# Designing a minibinder against a bacterial cytoskeletal protein

Our target is a bacterial polymer-forming cytoskeletal protein, and we begin with an 81-residue minibinder. All structures and effects on binding here are a model's best guesses; none has been measured.

Target sequence: MNKPQLKEEVKAFLGEGTEFNGLLSFEGTVRIDGKFEGEVVSKDTLILGESAVMNAEVSVGIIIVRGKIAGNIVASKKIEIRSEGEVIGNIKTPLLFIEEGAILDGKCEMIKKDKKVTVLPTKDNSGSEPKMTSAVAS

Starting binder: SNFSFFNGEYPDLSKLNEFIKEIMERREEILGETEEFEEDGVIIRYRLSYDEEEEEYILEIKFFDENGEPFLYLRYPIKLQ

The predicted pose of the binder on its target:
Amino acid sequence: MNKPQLKEEVKAFLGEGTEFNGLLSFEGTVRIDGKFEGEVVSKDTLILGESAVMNAEVSVGIIIVRGKIAGNIVASKKIEIRSEGEVIGNIKTPLLFIEEGAILDGKCEMIKKDKKVTVLPTKDNSGSEPKMTSAVAS
Amino acid sequence: SNFSFFNGEYPDLSKLNEFIKEIMERREEILGETEEFEEDGVIIRYRLSYDEEEEEYILEIKFFDENGEPFLYLRYPIKLQ
């Protein structure tokens, strides 16, 4: 009851007490509350809970930082550093949100060169494509 | 498989370290083989290999949903010494 209020569909959860060293790649939303070292790659959302401690190179769509991370972060859509979050290292993103109290110790590069990113089509499906919601679906 | 990644409604990888330990205990038996098991509609497929240049084992774990779509991939380099 307490924690399931995260955004919809957390696809996997690395709970407090977990230790991982290596590469993690995923689709959907993943939440980490444990210790992680290595690399994270996704087009979607990574959530670091308050107890998370990461030493990692991160390339995701969105990252929400409530714990501690050291390393380089590239987020193609957004980096959010909540008030309890701590980031040490360099970040690159088109959108940066920092709550009062958050710690960012490093360089920030805003990605503004060219944002005309072509959305990759869904694979070999015929019929209606739900993602066509950009007003046009109507 | 004697191992479960599920502790409720969705994969909880809190037991990942235990899984890795079990795999390494059987490493001579499974080296180079791809094994899989299914739990709660999710197929977990893994393979242990050895990287001669880096002198380390590589454990790869891939999770597939009920539609056969991959949604989680883990690559874990393991040195014994």

The binder grips with two segments. In the first, loop residues Y10 to D12 gather around target F13, and helix 1 continues along target L14 to F20. In the second, strand 4 (F71 to Y76) pairs its backbone with target L23, S25 and E27. We compare each mutant with the baseline, the best design so far.

## 1. D12E and L13E

Binder D12 rests against target F13. Binder L13, in helix 1, makes a backbone hydrogen bond with F13 and touches target L14.

Against the target, these changes make for a far worse predicted binder. No reliable pose emerges. D12E only lengthens an acid, so the likelier culprit is L13E, which puts charge against a hydrophobic neighbour.

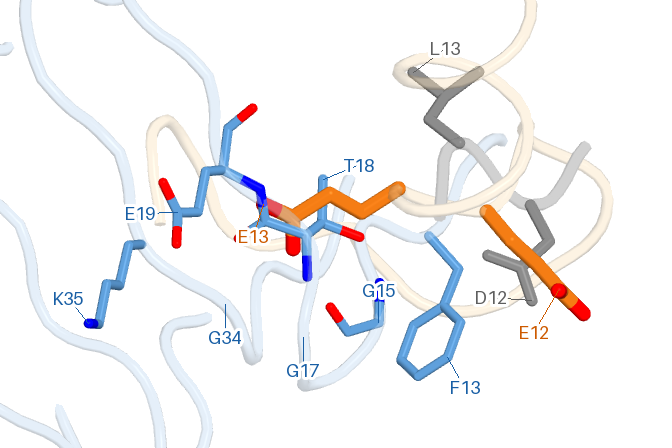
L13E and D12E near target F13, G15 and T18, with old side chains gray, new ones orange and target residues blue. Each close-up shows one of several predicted models, with close polar atoms joined by dashes; the description keeps to bonds found in a majority of the models.

## 2. D12Q and L72D

We return to binder D12, beside target F13, and also change L72, which reaches from strand 4 to target A12 and L24.

This pair falls far short of the baseline in the prediction, and its placement is uncertain. Burying aspartate among nonpolar groups would cost it its surrounding water, although D12Q may contribute too.

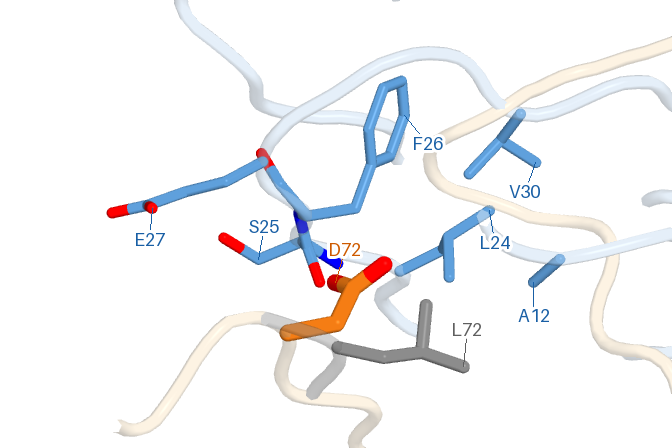
L72D shown with target A12, L24 and F26.

## 3. N17S and L72E

Binder N17, in helix 1, touches target E19 and hydrogen-bonds to its backbone. L72 contacts target A12 and L24.

Swapping in serine and glutamate is expected to leave a much weaker binder, again without a dependable pose. An acid at 72 has now fared badly with different partner changes, suggesting that this site resists charge.

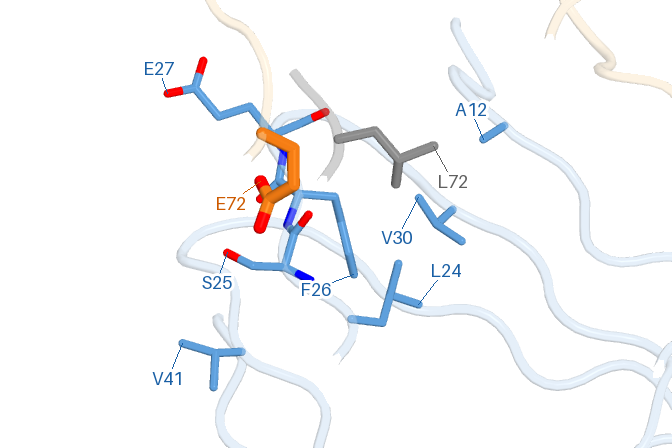
L72E shown with target A12, L24 and F26.

## 4. D12G and L74N

Binder D12 leans on target F13, while L74, in strand 4, sits against target F20 and L24.

The modelled interaction loses a great deal of strength, and no convincing complex forms. Asparagine is close to leucine in size, but its amide needs hydrogen-bond partners that these hydrophobic side chains cannot supply. Glycine may also loosen the loop.

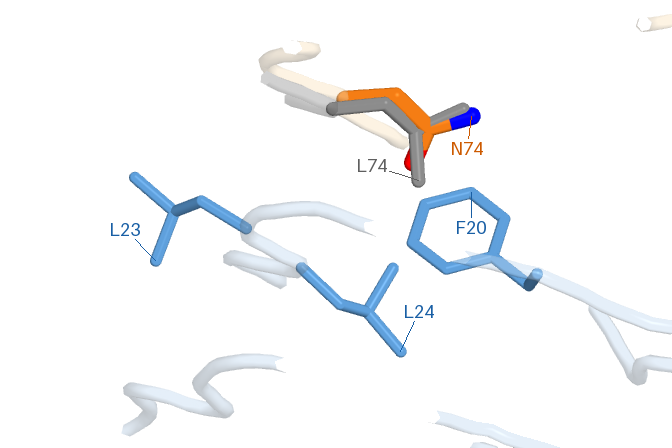
L74N beside target F20, L23 and L24.

## 5. S14Y and R75I

Binder S14, in helix 1, hydrogen-bonds to target T18 and the backbone of G15. R75 pairs its backbone with target L23 and lies against that residue.

Set against the baseline, this mutant's predicted binding is far inferior. The model cannot place it with confidence. Tyrosine may be too large for serine's close polar contacts, but we cannot separate its effect from that of R75I.

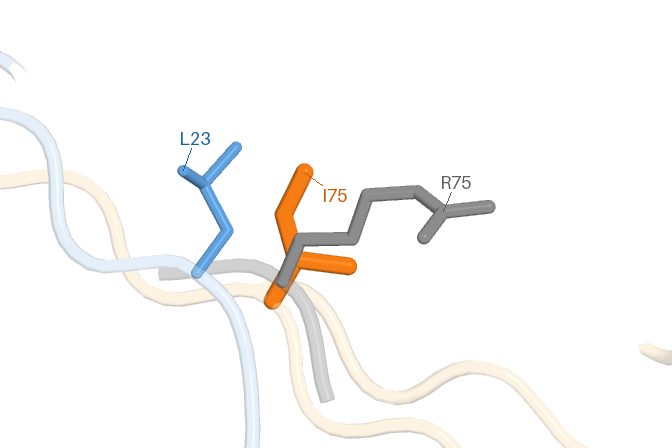
R75I beside target L23.

## 6. Y10M and L74D

Binder Y10 touches target F13 from the loop, and L74 covers target F20 and L24.

These changes make for a much worse binder in the model, with no trustworthy pose. Like asparagine, aspartate brings a polar group to a hydrophobic patch, which is a plausible cause. The part played by Y10M is unknown.

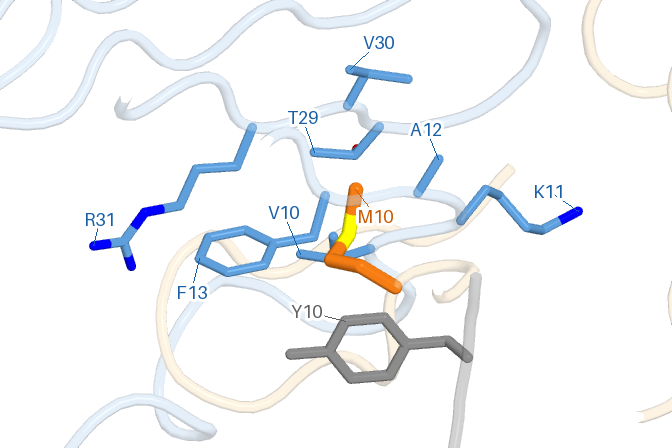
Y10M shown with target V10, K11, A12 and F13.

## 7. Y10T and P11V

Both changes lie in the binder's loop, where Y10 contacts target F13 and P11 makes a backbone hydrogen bond with it.

The mutant is predicted to outperform the baseline by a wide margin, so we carry both changes forward. T10 hydrogen-bonds to the backbone of target V10 and nestles against V10, A12 and F13. V11 pairs its backbone with target K11 as well as F13, and touches A12. Elsewhere, binder N7 reaches target F13 and binder L13 reaches A12, while N17 loses its hydrogen bond.

Proline has no backbone NH to donate; valine does. Threonine and valine are also beta-branched and favor extended backbones. Together, they probably help the loop pair with the target like a strand.

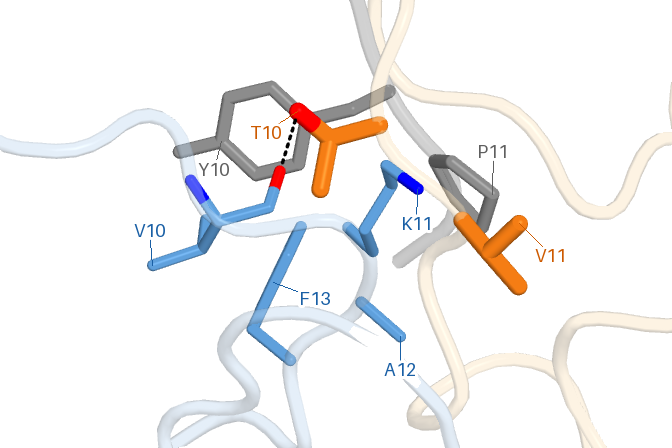
Y10T and P11V alongside target V10, K11, A12 and F13.

## 8. L72M and Y73Q

Binder L72 now rests on target A12. Y73 lies across target L23 and S25 and pairs its backbone with S25.

Swapping in this pair should, by the prediction, greatly weaken binding. The pose becomes uncertain. Glutamine lacks tyrosine's broad ring and methionine is more flexible than leucine, so either could unsettle the strand.

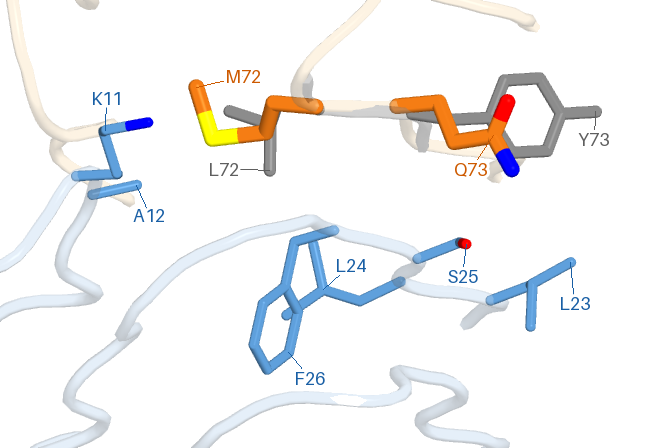
L72M and Y73Q shown with target A12, L23, L24 and S25.

## 9. R75D and Y76F

In strand 4, binder R75 touches and pairs with target L23, and Y76 contacts target F20 and N21.

The computed interaction keeps about the same strength, and the baseline stays. D75 preserves arginine's contacts despite the reversed charge, suggesting that the backbone matters more here. F76 gives up N21 but retains F20, so the hydroxyl appears dispensable.

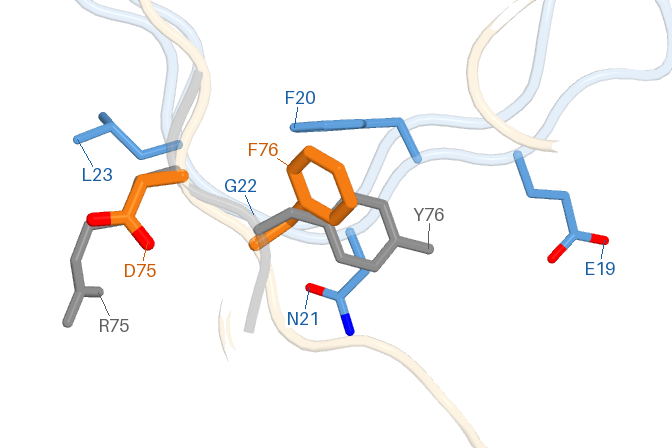
R75D and Y76F beside target F20, N21 and L23.

## 10. V11Q and L74Y

Binder V11 pairs with target K11 and F13 and touches A12. L74 spans target F20 and L24.

Predicted binding proves far inferior to the baseline's. Q11 keeps valine's contacts, but Y74 loses F20 and holds only L24. Binder L72 shifts from target A12 to F26, and R75 no longer lies against L23. The bulky ring probably displaces strand 4, though glutamine may carry its own cost.

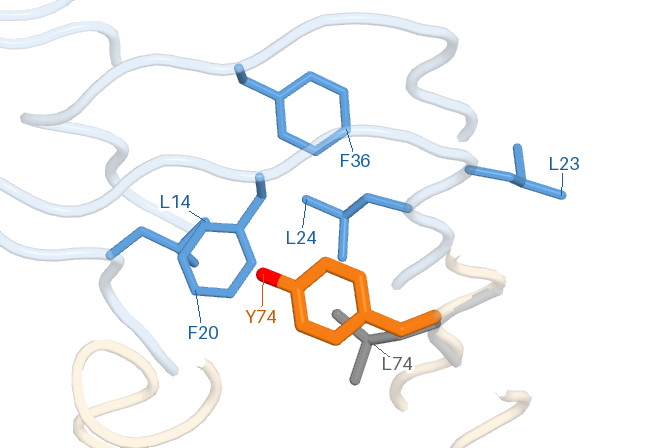
L74Y among target L14, F20, L24 and F36.

## 11. N17D and P77S

Binder N17 now only grazes target E19, and P77, in strand 4, brushes target N21 and G22.

These changes make for a worse predicted binder. S77 gains a backbone hydrogen bond with N21, while D17 has no lasting contact. Repulsion between D17 and target E19 is one possible reason. An added hydrogen bond does not guarantee a better design.

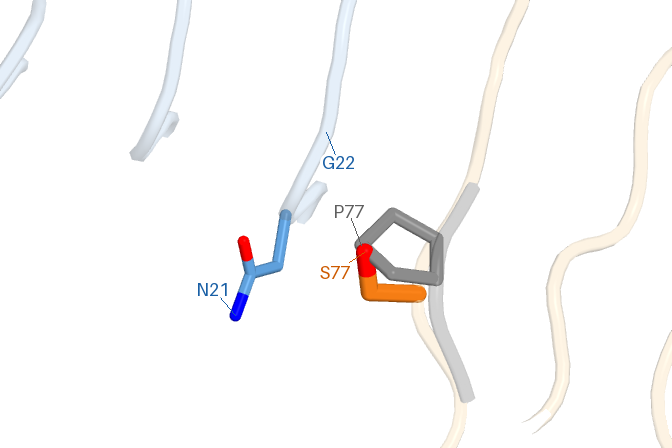
P77S beside target N21 and G22.

## 12. L74A and P77K

Binder L74 contacts target F20 and L24, while P77 skims target N21 and G22.

The mutant roughly matches the baseline in the prediction and is not kept. A74 retains F20 but loses L24, and binder R75 stops resting on L23. K77 touches N21 and pairs with its backbone, perhaps offsetting those losses. Position 74 seems to tolerate a small nonpolar residue better than a polar or bulky one.

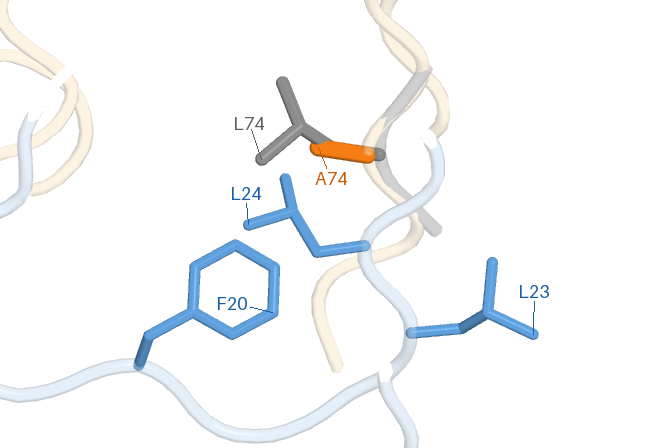
L74A beside target F20, L23 and L24.

## 13. L13V and L72A

Binder L13 contacts target A12, F13 and L14 and pairs with the F13 backbone. L72 also touches A12.

Swapping in these smaller residues is expected to leave a far weaker binder. It docks differently: V13 now meets target L24, F26 and V30 and pairs with S25, while A72 only brushes N21 and G22. The leucines may together hold the original alignment in place.

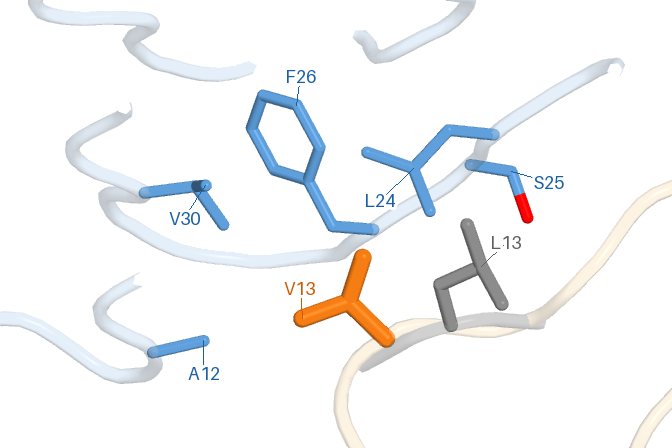
L13V shown with target A12, L24, S25, F26 and V30, with the binders superimposed.

## 14. N17L and Y76F

Binder N17 makes only glancing contact with target E19, and Y76 sits against target F20 and N21.

The modelled interaction loses much of its strength, leaving no credible pose. Y76F was tolerated in mutant 9, so suspicion falls on N17L or the combination. The contacts do not explain so large a loss.

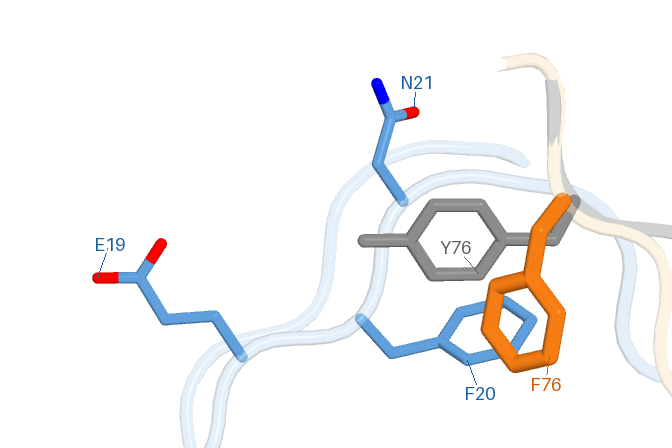
Y76F shown with target E19, F20 and N21.

## 15. F6M and N7Y

In the binder's loop, F6 has no consistent target contact and N7 touches target F13.

Predicted binding is superior, and this mutant becomes the baseline. M6 still has no steady partner, while Y7 lies against target K7. Binder L13 loses its contact with A12, and R75 its packing on L23. A ring can sit well along lysine's hydrocarbon stem, but the contacts do not clearly account for the gain.

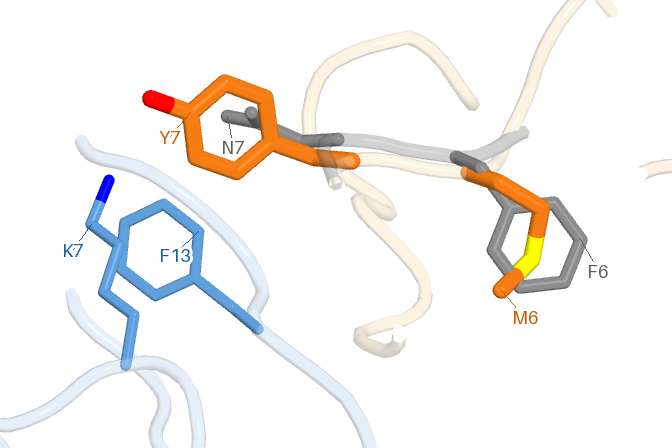
N7Y and F6M shown with target K7 and F13.

## 16. N17P and Y76L

In this baseline, binder N17 again hydrogen-bonds to the backbone of target E19. Y76 rests on target F20.

These changes make for a better predicted binder, and we keep both. P17 trades the hydrogen bond for contact with target T18, and L76 stays on F20. Binder Y7 now reaches target F13, and binder L13 packs against A12 and F13. Proline may reshape helix 1, or leucine may let the strand settle closer; neither is tested alone.

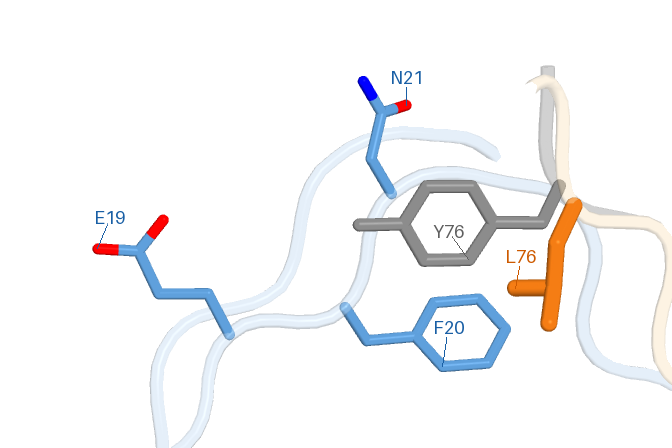
Y76L beside target E19, F20 and N21.

## 17. T10Y and R75H

Binder T10 hydrogen-bonds to the backbone of target V10 and touches V10, A12 and F13. R75 pairs with and rests on target L23.

The mutant underperforms the baseline in the prediction. H75 keeps arginine's contacts, whereas Y10 loses the hydrogen bond and touches only V10. This points to the loss of threonine and fits our reading of mutant 7.

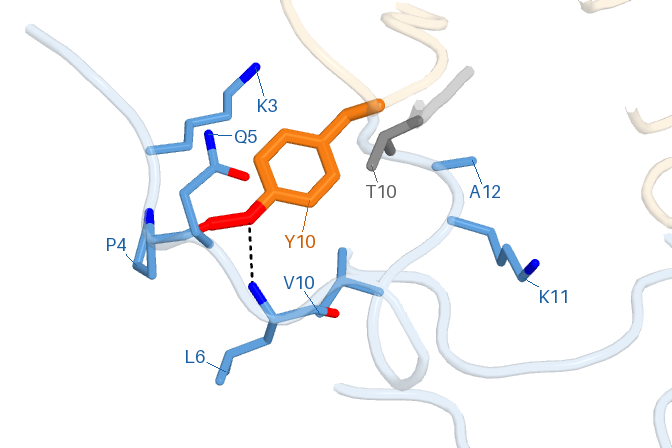
T10Y shown with target V10, K11 and A12.

## The best design

Mutant 16 is the best overall, carrying F6M, N7Y, Y10T, P11V, N17P and Y76L. It is predicted to bind far better than the starting design, with a confidently modelled interface.

Final binder: SNFSFMYGETVDLSKLPEFIKEIMERREEILGETEEFEEDGVIIRYRLSYDEEEEEYILEIKFFDENGEPFLYLRLPIKLQ

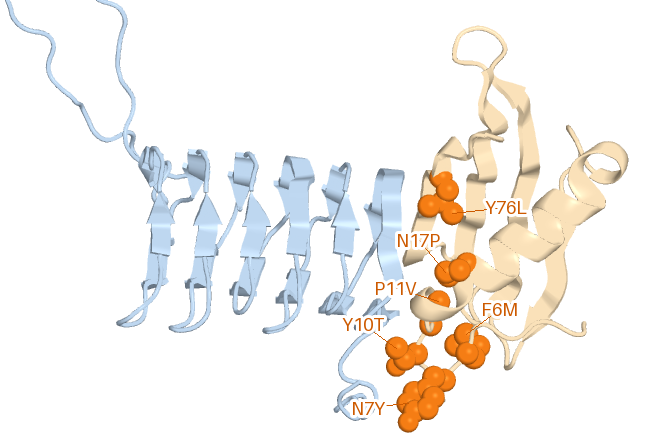
The final complex, with the target pale blue, the binder pale orange and the changed side chains as orange spheres.

## What this target wants

The predictions favor backbone pairing along two stretches: binder 11 and 13 with target K11 and F13, and binder 71, 73 and 75 with target E27, S25 and L23. In the loop, they favor threonine at 10 with valine at 11, and tyrosine at 7 alongside methionine at 6.

Nonpolar side chains cover target A12, L14, F20 and L24. The favored binder keeps leucine at 13, 16, 72 and 74, and has leucine at 76 together with proline at 17. It also retains the small hydrogen-bonding S14 and the aromatic F71 and Y73. Position 75 appears more permissive.

The predictions argue against acids at 13, 72 and 74, polar or bulky residues at 74, shrinking 13 and 72 together, and tyrosine at 10. Because every change came with a partner, these preferences remain inferences.